The target is a DUF4325 domain-containing protein from Bacteroides.

Target sequence: MTISILSDFNESPGPRYCKQGKASGEEFYHKILNSKFADAIKSKQKLQLNLDGTDGYMSSFWDEAIGNLVFDFSSQKVNEYLEIISKEEPVWKELIFKSIIPEWEERRIKNDTPKKTSQNDHKAWFRLVNGQLEQKIWISSSVV

Starting minibinder: SAFLTPEEAEKAYKIVDELLKKGNKEAQNDLYDDSQDAAGDSPEVIYYRVAQWFYRREARANR

Backbone model:
């Protein structure tokens, strides 16, 4: 299973959050990445992201997109099923696997929920709960 | 590597410098967000990355 960011999402991937601008990491996660990754788990096939050909990326774009993925599926599943092709800029593969995924696993364990900024609520999305894929609108919680 | 030439980099920095001078929120937010989450990248690396993105987006829009 392969997603081309250039052809399947946007030529100029944008900021972290939907409220900051078009083609955000938040938007990419909820519109494309979440459901495709759930499909990869269901089919027991790797999901490949091809990053080449775009205008480049903000590191915050990938931090948000992959951070949400780790939060909903755990780093174990992300490391098992996610593959990155970034031949033009190898730094993105390194940043994702060596920095973003480990840091967000700690955040997942602490139940430090990702911020959602869309004015139109995101449609129900997948999360792995007790080994099962559940699809619903997940409510953020505050830690008091 | 997808590095800009020195001439392209000069144009890219000029674009971002003008955006910031005018108070452009997209450029301000991009630099701020990446400075918070860039895994210890230097300010120079972050600035270059943001400049490159704006330059390429503008070049694509003008084709």
């Amino acid at each position: 299973m392969t997603i081309s960011i250039l052809s399947d999402f946007n030529e100029s991937p944008g900021p972290r959050y939907c409220k900051q601008g078009k083609a955000s990491g938040e938007e990419f996660y909820h519109k494309i990445l979440n459901s495709k990754f759930a499909d990869a788990i269901k089919s027991k096939q790797k999901l490949q992201l091809n990053l080449d050909g775009t205008d480049g990326y903000m590191s915050s774009f990938w931090d948000e997109a992959i951070g949400n993925l780790v939060f909903d599926f755990s780093s174990q599943k992300v490391n098992e099923y996610l593959e990155i092709i970034s031949k033009e800029e190898p730094v993105w593969k390194e940043l994702i696997f060596k920095s973003i995924i480990p840091e967000w696993e700690e955040r997942r364990i602490k139940n430090d929920t990702p911020k959602k900024t869309s004015q139109n609520d995101h449609k129900a999305w997948f999360r792995l709960v007790n080994g099962q894929l559940e699809q619903k609108i997940w409510i953020s919680s505050s830690v008091v | 590597s997808a590095f800009l030439t020195p001439e392209e980099a000069e144009k890219a920095y000029k674009i971002v410098d003008e955006l910031l001078k005018k108070g452009n929120k997209e450029a301000q937010n991009d630099l701020y967000d990446d400075s918070q989450d860039a895994a210890g990248d230097s300010p120079e690396v972050i600035y270059y990355r943001v400049a490159q993105w704006f330059y390429r987006r503008e070049a694509r829009a003008n084709r």

All structures and binding outcomes here were computed, not measured.

## Variant 1: D33N

D33N made predicted binding much weaker. In the starting design, D33 on binder helix 2 hydrogen-bonded to target Q20, but with asparagine there the binder could not be placed reliably. An amide can also hydrogen-bond to glutamine, so that contact alone did not explain the drop.

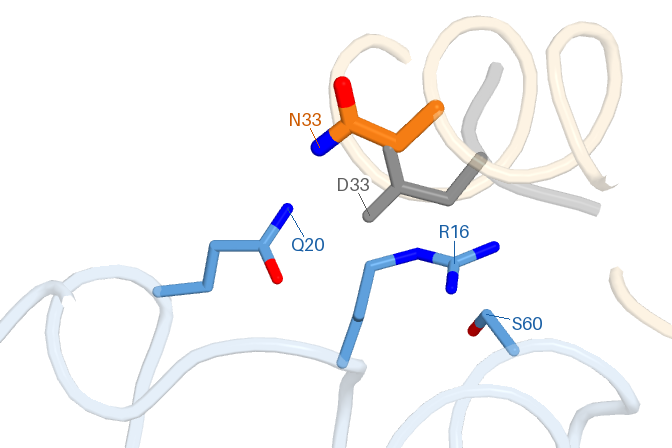
D33N near target R16, Q20 and S60, with the old side chain in gray, the new one in orange and target residues in blue. Each close-up shows one of several predicted models, with close polar atoms joined by dashes; the text follows the consensus of the predictions, so the two can differ.

## Variant 2: D33N and D41E

Following D33N and D41E, the target was predicted to be bound better than by the running best. Binder N33 made no lasting contact. The loop residue D41 had made none either, but the longer E41 hydrogen-bonded to target S59 and lay against target L95. The binder also shifted, moving its D30 from target M58 to Q20 and bringing its L31 onto target P15 and M58.

Since D33N alone had fared badly, D41E made the difference in that background, perhaps through its extra reach. Both replacements were carried forward.

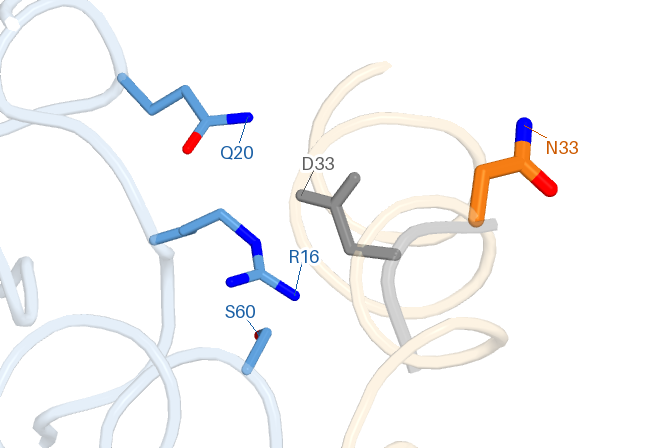
The D33N replacement of this pair, with target R16, Q20 and S60.

## Variant 3: R49Y

For the R49Y variant, the modelled interface bound far worse. R49 on binder helix 3 had formed a salt bridge with target E89 and rested against target M58 and W92. Tyrosine gave no trustworthy complex, possibly because a rigid, neutral ring could not reproduce arginine's flexible reach and charge.

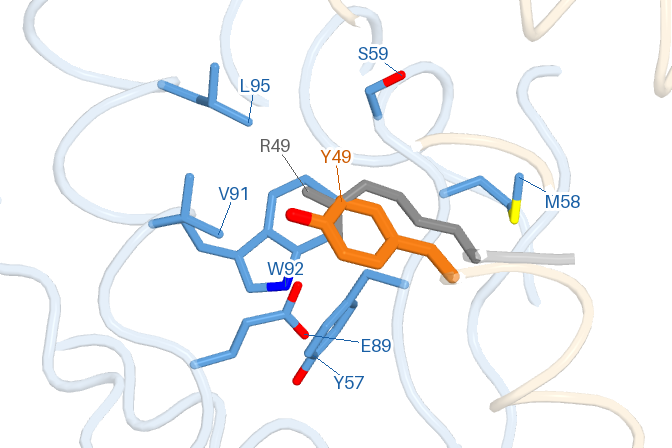
R49Y overlaid on the earlier pose, with target Y57, M58, S59, E89, V91, W92 and L95.

## Variant 4: F3V and R60E

Looking at F3V with R60E, the computed verdict was strongly unfavorable, with no dependable binding mode. Binder loop residue F3 had touched target E89. R60 on binder helix 3 had salt-bridged to target E11 and D55 and hydrogen-bonded to the backbone of target G53. Glutamate would probably be repelled by those acids, though this variant could not separate the two replacements.

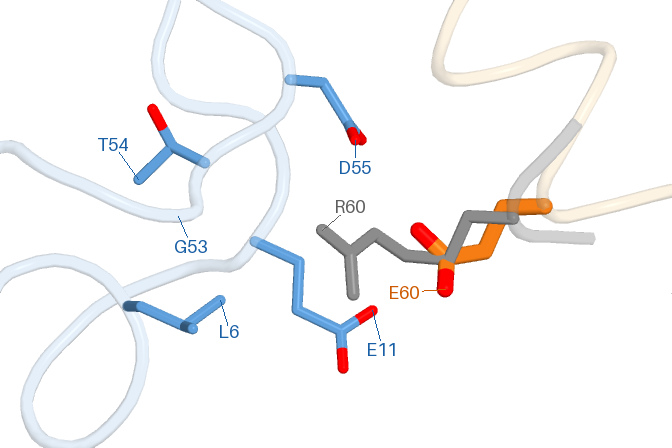
R60E overlaid on the earlier pose, with target L6, E11, G53, T54 and D55.

## Variant 5: D30F

D30F made predicted binding much stronger. D30 on binder helix 2 had hydrogen-bonded to target Q20, whereas phenylalanine settled onto target G14, P15 and M58. The binder shifted: its L31 left that patch, and its N29 and N33 took over contact with target Q20.

Glycine, proline and methionine offer a largely nonpolar surface, which likely suited an aromatic ring far better than a carboxylate that is costly to strip of water. D30F joined the running best.

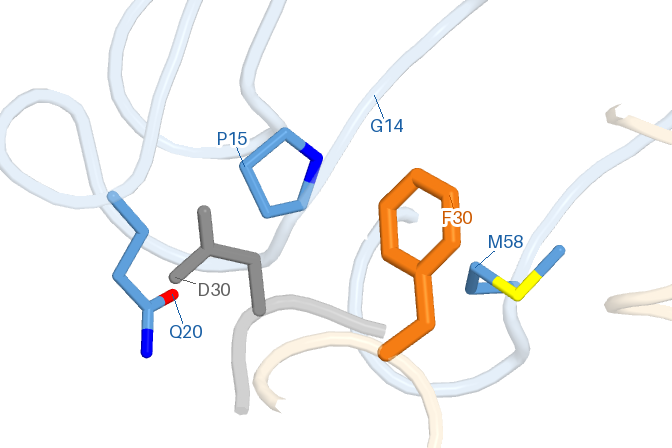
D30F with target G14, P15, Q20 and M58.

## Variant 6: R49W

Following R49W, the target was predicted to be bound worse than by the running best. Binder R49 had been leaning on target W92, and tryptophan reached both V91 and W92. Binder Q52 and R56 gained polar contacts with target E89, while binder A2 and W53 lost touch with target E88 and G56, respectively. These trades did not clearly explain the result, but neither aromatic residue tried here matched arginine.

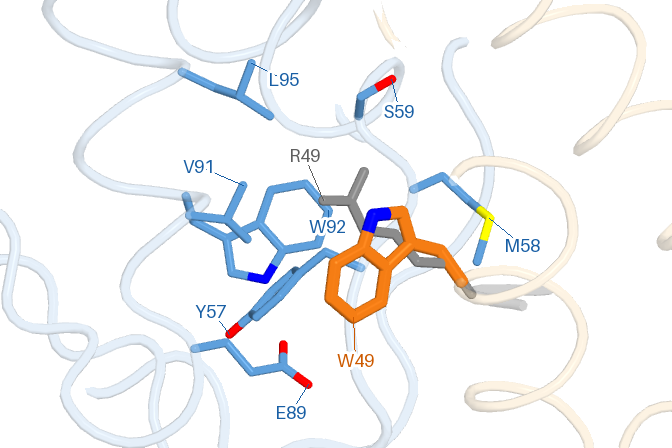
R49W with target Y57, M58, S59, E89, V91, W92 and L95.

## Variant 7: R56G

For the R56G variant, the computed interface bound far worse. R56 on binder helix 3 had lain against target D55, and with glycine the binder's placement became uncertain. Losing a positive side chain beside an acid may have mattered, and glycine also tends to destabilize helices.

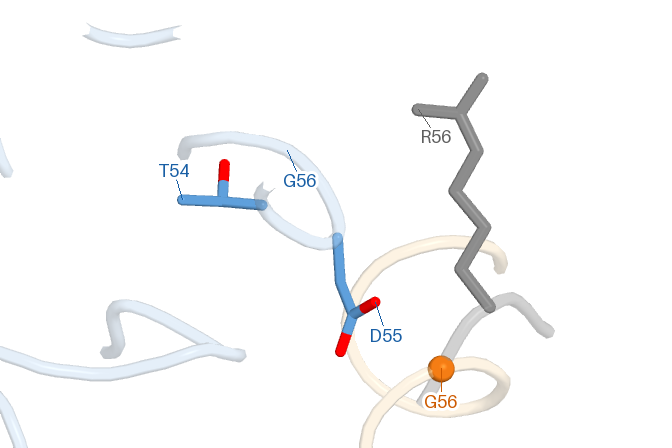
R56G overlaid on the earlier pose, with target T54, D55 and G56.

## Variant 8: R60A

For R60A, the predicted verdict was strongly unfavorable, and no convincing complex emerged. Alanine could supply neither binder R60's salt bridges to target E11 and D55 nor its hydrogen bond to the target G53 backbone. Simply trimming this arginine was enough to do damage, without any charge reversal.

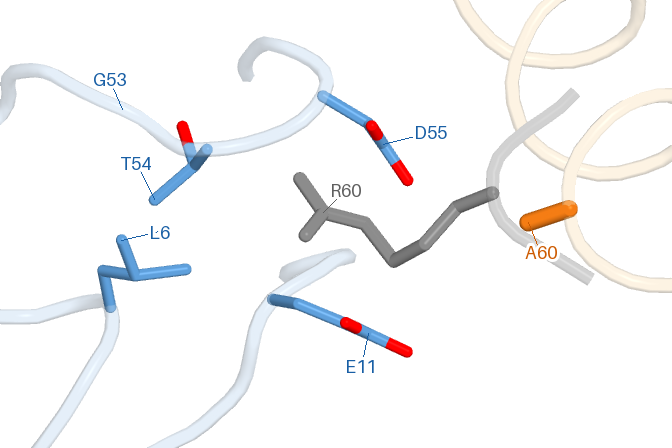
R60A with target L6, E11, G53, T54 and D55.

## Variant 9: F30I

F30I made modelled binding weaker. Binder F30 had covered target G14, P15 and M58, but isoleucine reached only M58. Binder N33 and D34 also lost hydrogen bonds to target Q20 and S59, respectively, although binder E41 regained its bond to S59. Being hydrophobic was apparently not enough, as the shorter, branched side chain covered less of the patch.

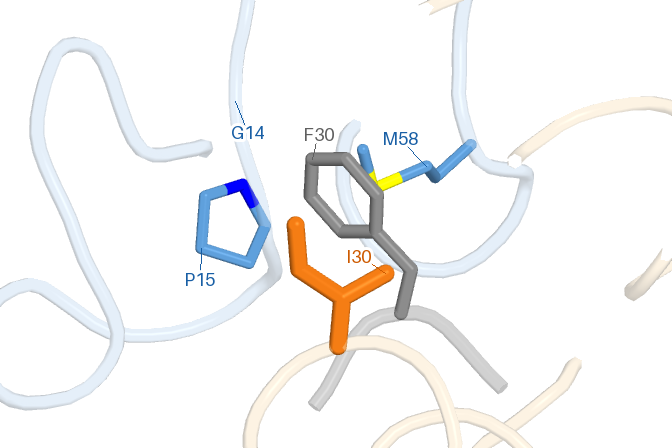
F30I with target G14, P15 and M58.

## Variant 10: A2L and R56E

Following A2L and R56E, the target was predicted to be bound far worse than by the running best, with no reliable docking. Binder loop residue A2 had touched target E88, and binder R56 had rested on target D55. Placing glutamate beside that aspartate plausibly caused repulsion, but a contribution from A2L could not be excluded.

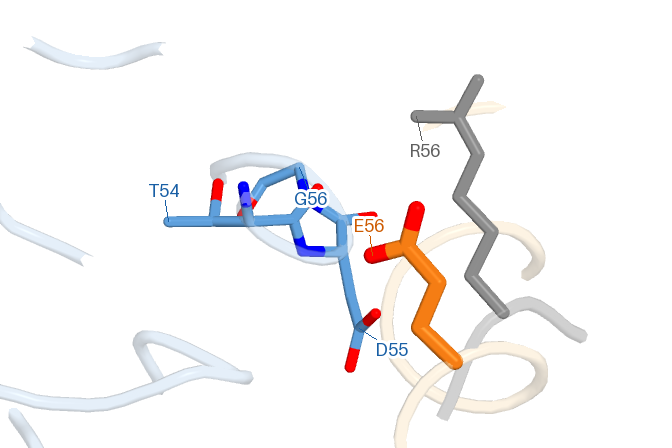
R56E overlaid on the earlier pose, with target T54, D55 and G56.

## Variant 11: W53R and R57I

For the variant with W53R and R57I, the modelled interface bound worse. W53 on binder helix 3 had spread across target S12, P13, D55, G56 and M58 and hydrogen-bonded to the P13 backbone. Arginine bonded to the target backbone at S12 and P13 but lost the packing. One turn along the binder helix, I57 kept R57's contact with target S12 and added target D55.

Loss of the broad indole surface seemed the likelier cause, though neither replacement was tested alone.

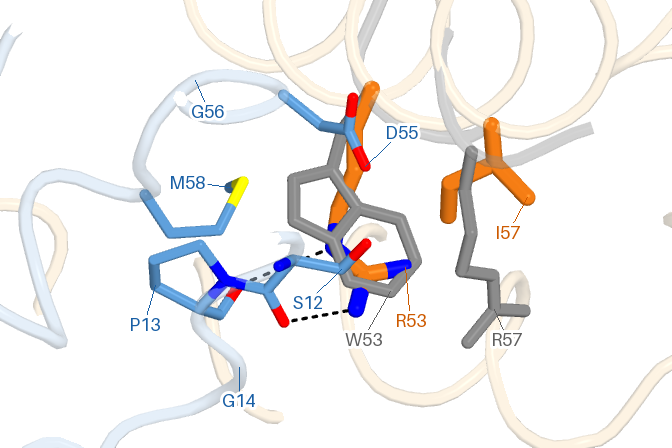
W53R and R57I with target S12, P13, G14, D55, G56 and M58.

## Variant 12: F30M

Looking at F30M, the computed verdict was unfavorable. Methionine kept the binder's contact with target G14 and M58 but missed P15, as isoleucine had. Aromatic rings often stack well against proline, which may be why phenylalanine outperformed both.

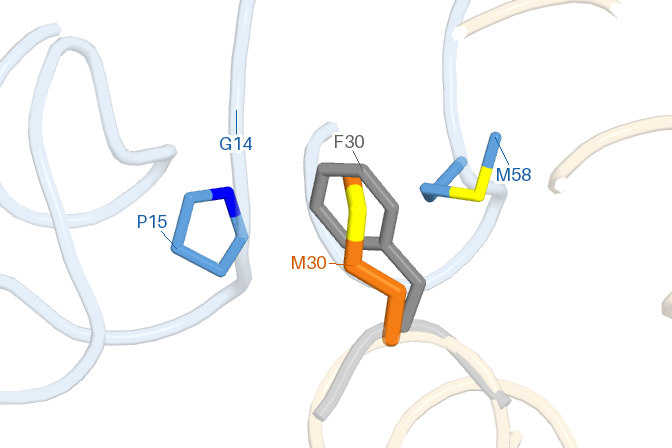
F30M with target G14, P15 and M58.

## Variant 13: R56Y

R56Y made predicted binding much weaker and left the binder without a credible position on the target. A bulky side chain evidently could not stand in for binder R56 against target D55. Glycine, glutamate and tyrosine all lack the positive charge, suggesting that it mattered beside this acid.

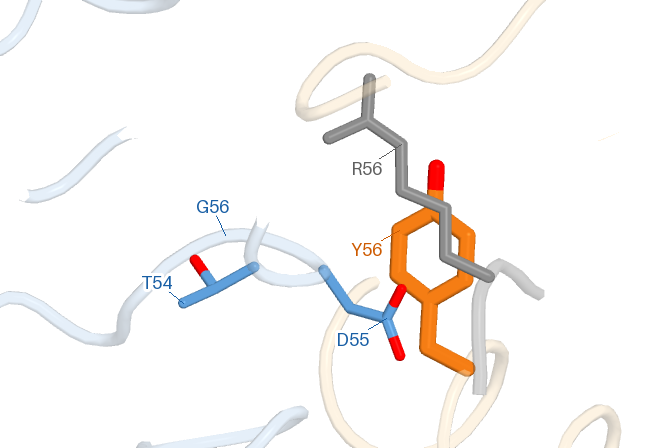
R56Y with target T54, D55 and G56.

## Variant 14: A38M

Following A38M, the target was predicted to be bound about as well as by the running best. Binder loop residue A38 had only grazed target E103, while methionine lay against target S59, D63 and L95. Meanwhile, binder N29 replaced N33 in hydrogen-bonding to target Q20, and binder D34 traded contacts with target M58 and the S59 backbone for the target R16 backbone. Gains and losses may have cancelled, and A38M was not kept.

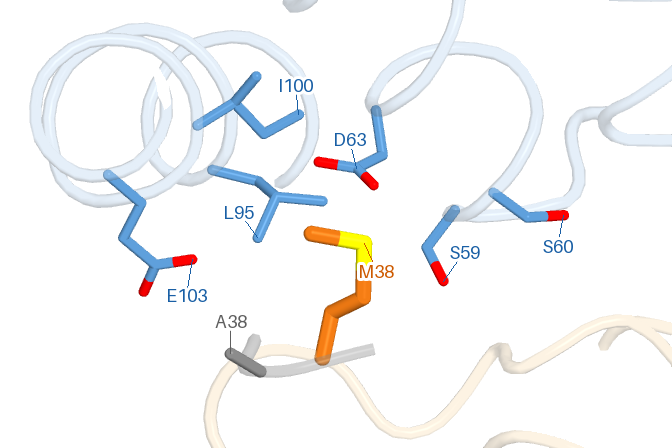
A38M with target S59, S60, D63, L95, I100 and E103.

## Variant 15: R60M

For the R60M variant, the computed interface bound far worse, with no well-defined arrangement of the two proteins. Methionine offers much of arginine's length, but it could not replace binder R60's polar bonds to target E11, D55 and G53. Together with the alanine and glutamate variants, this pointed to a need for the charged, hydrogen-bonding tip.

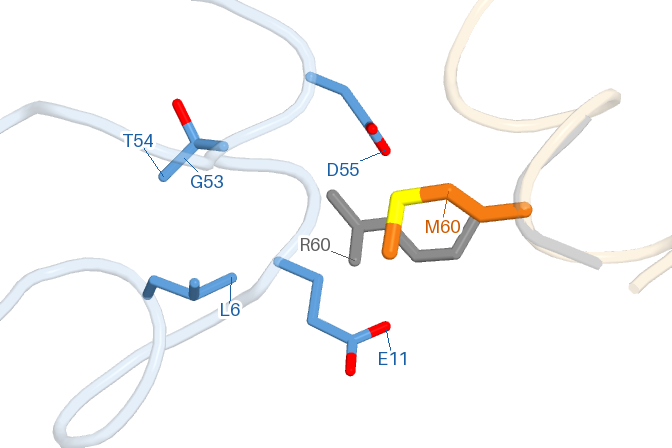
R60M overlaid on the earlier pose, with target L6, E11, G53, T54 and D55.

## Variant 16: D37S

For D37S, the predicted verdict was favorable. Binder loop residue D37 had salt-bridged to target R16, but it also sat close to the like charge of target D63. Serine gave up the salt bridge, kept the hydrogen bond to target S59 and fitted against target S59, S60 and D63. Binder A38 gained a backbone hydrogen bond to target D63, and both A38 and A39 reached target I100.

Relieving the repulsion probably let the loop settle closer, outweighing the lost salt bridge. D37S was kept.

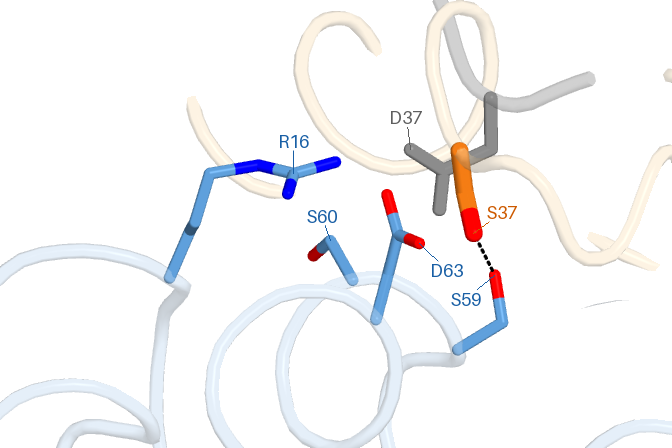
D37S with target R16, S59, S60 and D63.

## The final design

The overall best carried D30F, D33N, D37S and D41E. It was predicted to bind far better than the start, with a confidently modelled interface.

Final sequence: SAFLTPEEAEKAYKIVDELLKKGNKEAQNFLYNDSQSAAGESPEVIYYRVAQWFYRREARANR

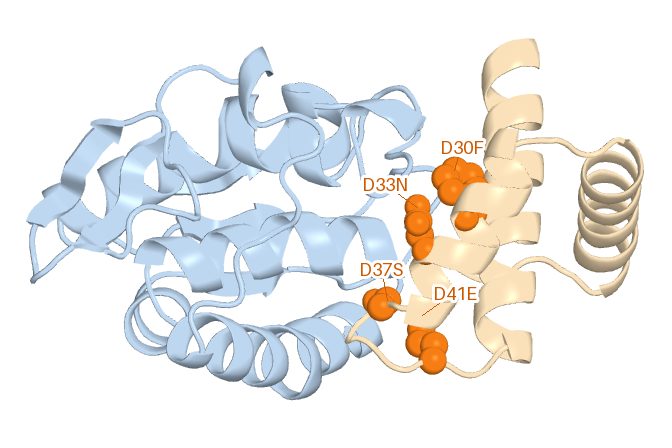
The whole final complex, with the target in pale blue, the binder in pale orange and side chains that differ from the start as orange spheres.

## What this target wants

The predictions favored broad aromatic side chains over the target's S12 to P15 loop and M58, namely phenylalanine at binder position 30 and, on less direct evidence, tryptophan at 53. They also favored arginines along binder helix 3: R60 at target E11 and D55, R56 beside target D55, and R49 at target E89 and W92.

Around target S59, S60 and D63, the preferred binder had a small, neutral hydrogen-bonding residue at 37, alongside hydrogen bonds from its D34, which was never varied. Binder E41 lay against target L95, and binder N33, which ended up bonded to target Q20, was favored only in its company.

The predictions argued against removing positive charge at binder positions 49, 56 or 60, exchanging the ring at 30 for an aliphatic chain, and leaving an acid next to target D63. Extra bulk at binder position 38 brought no predicted benefit.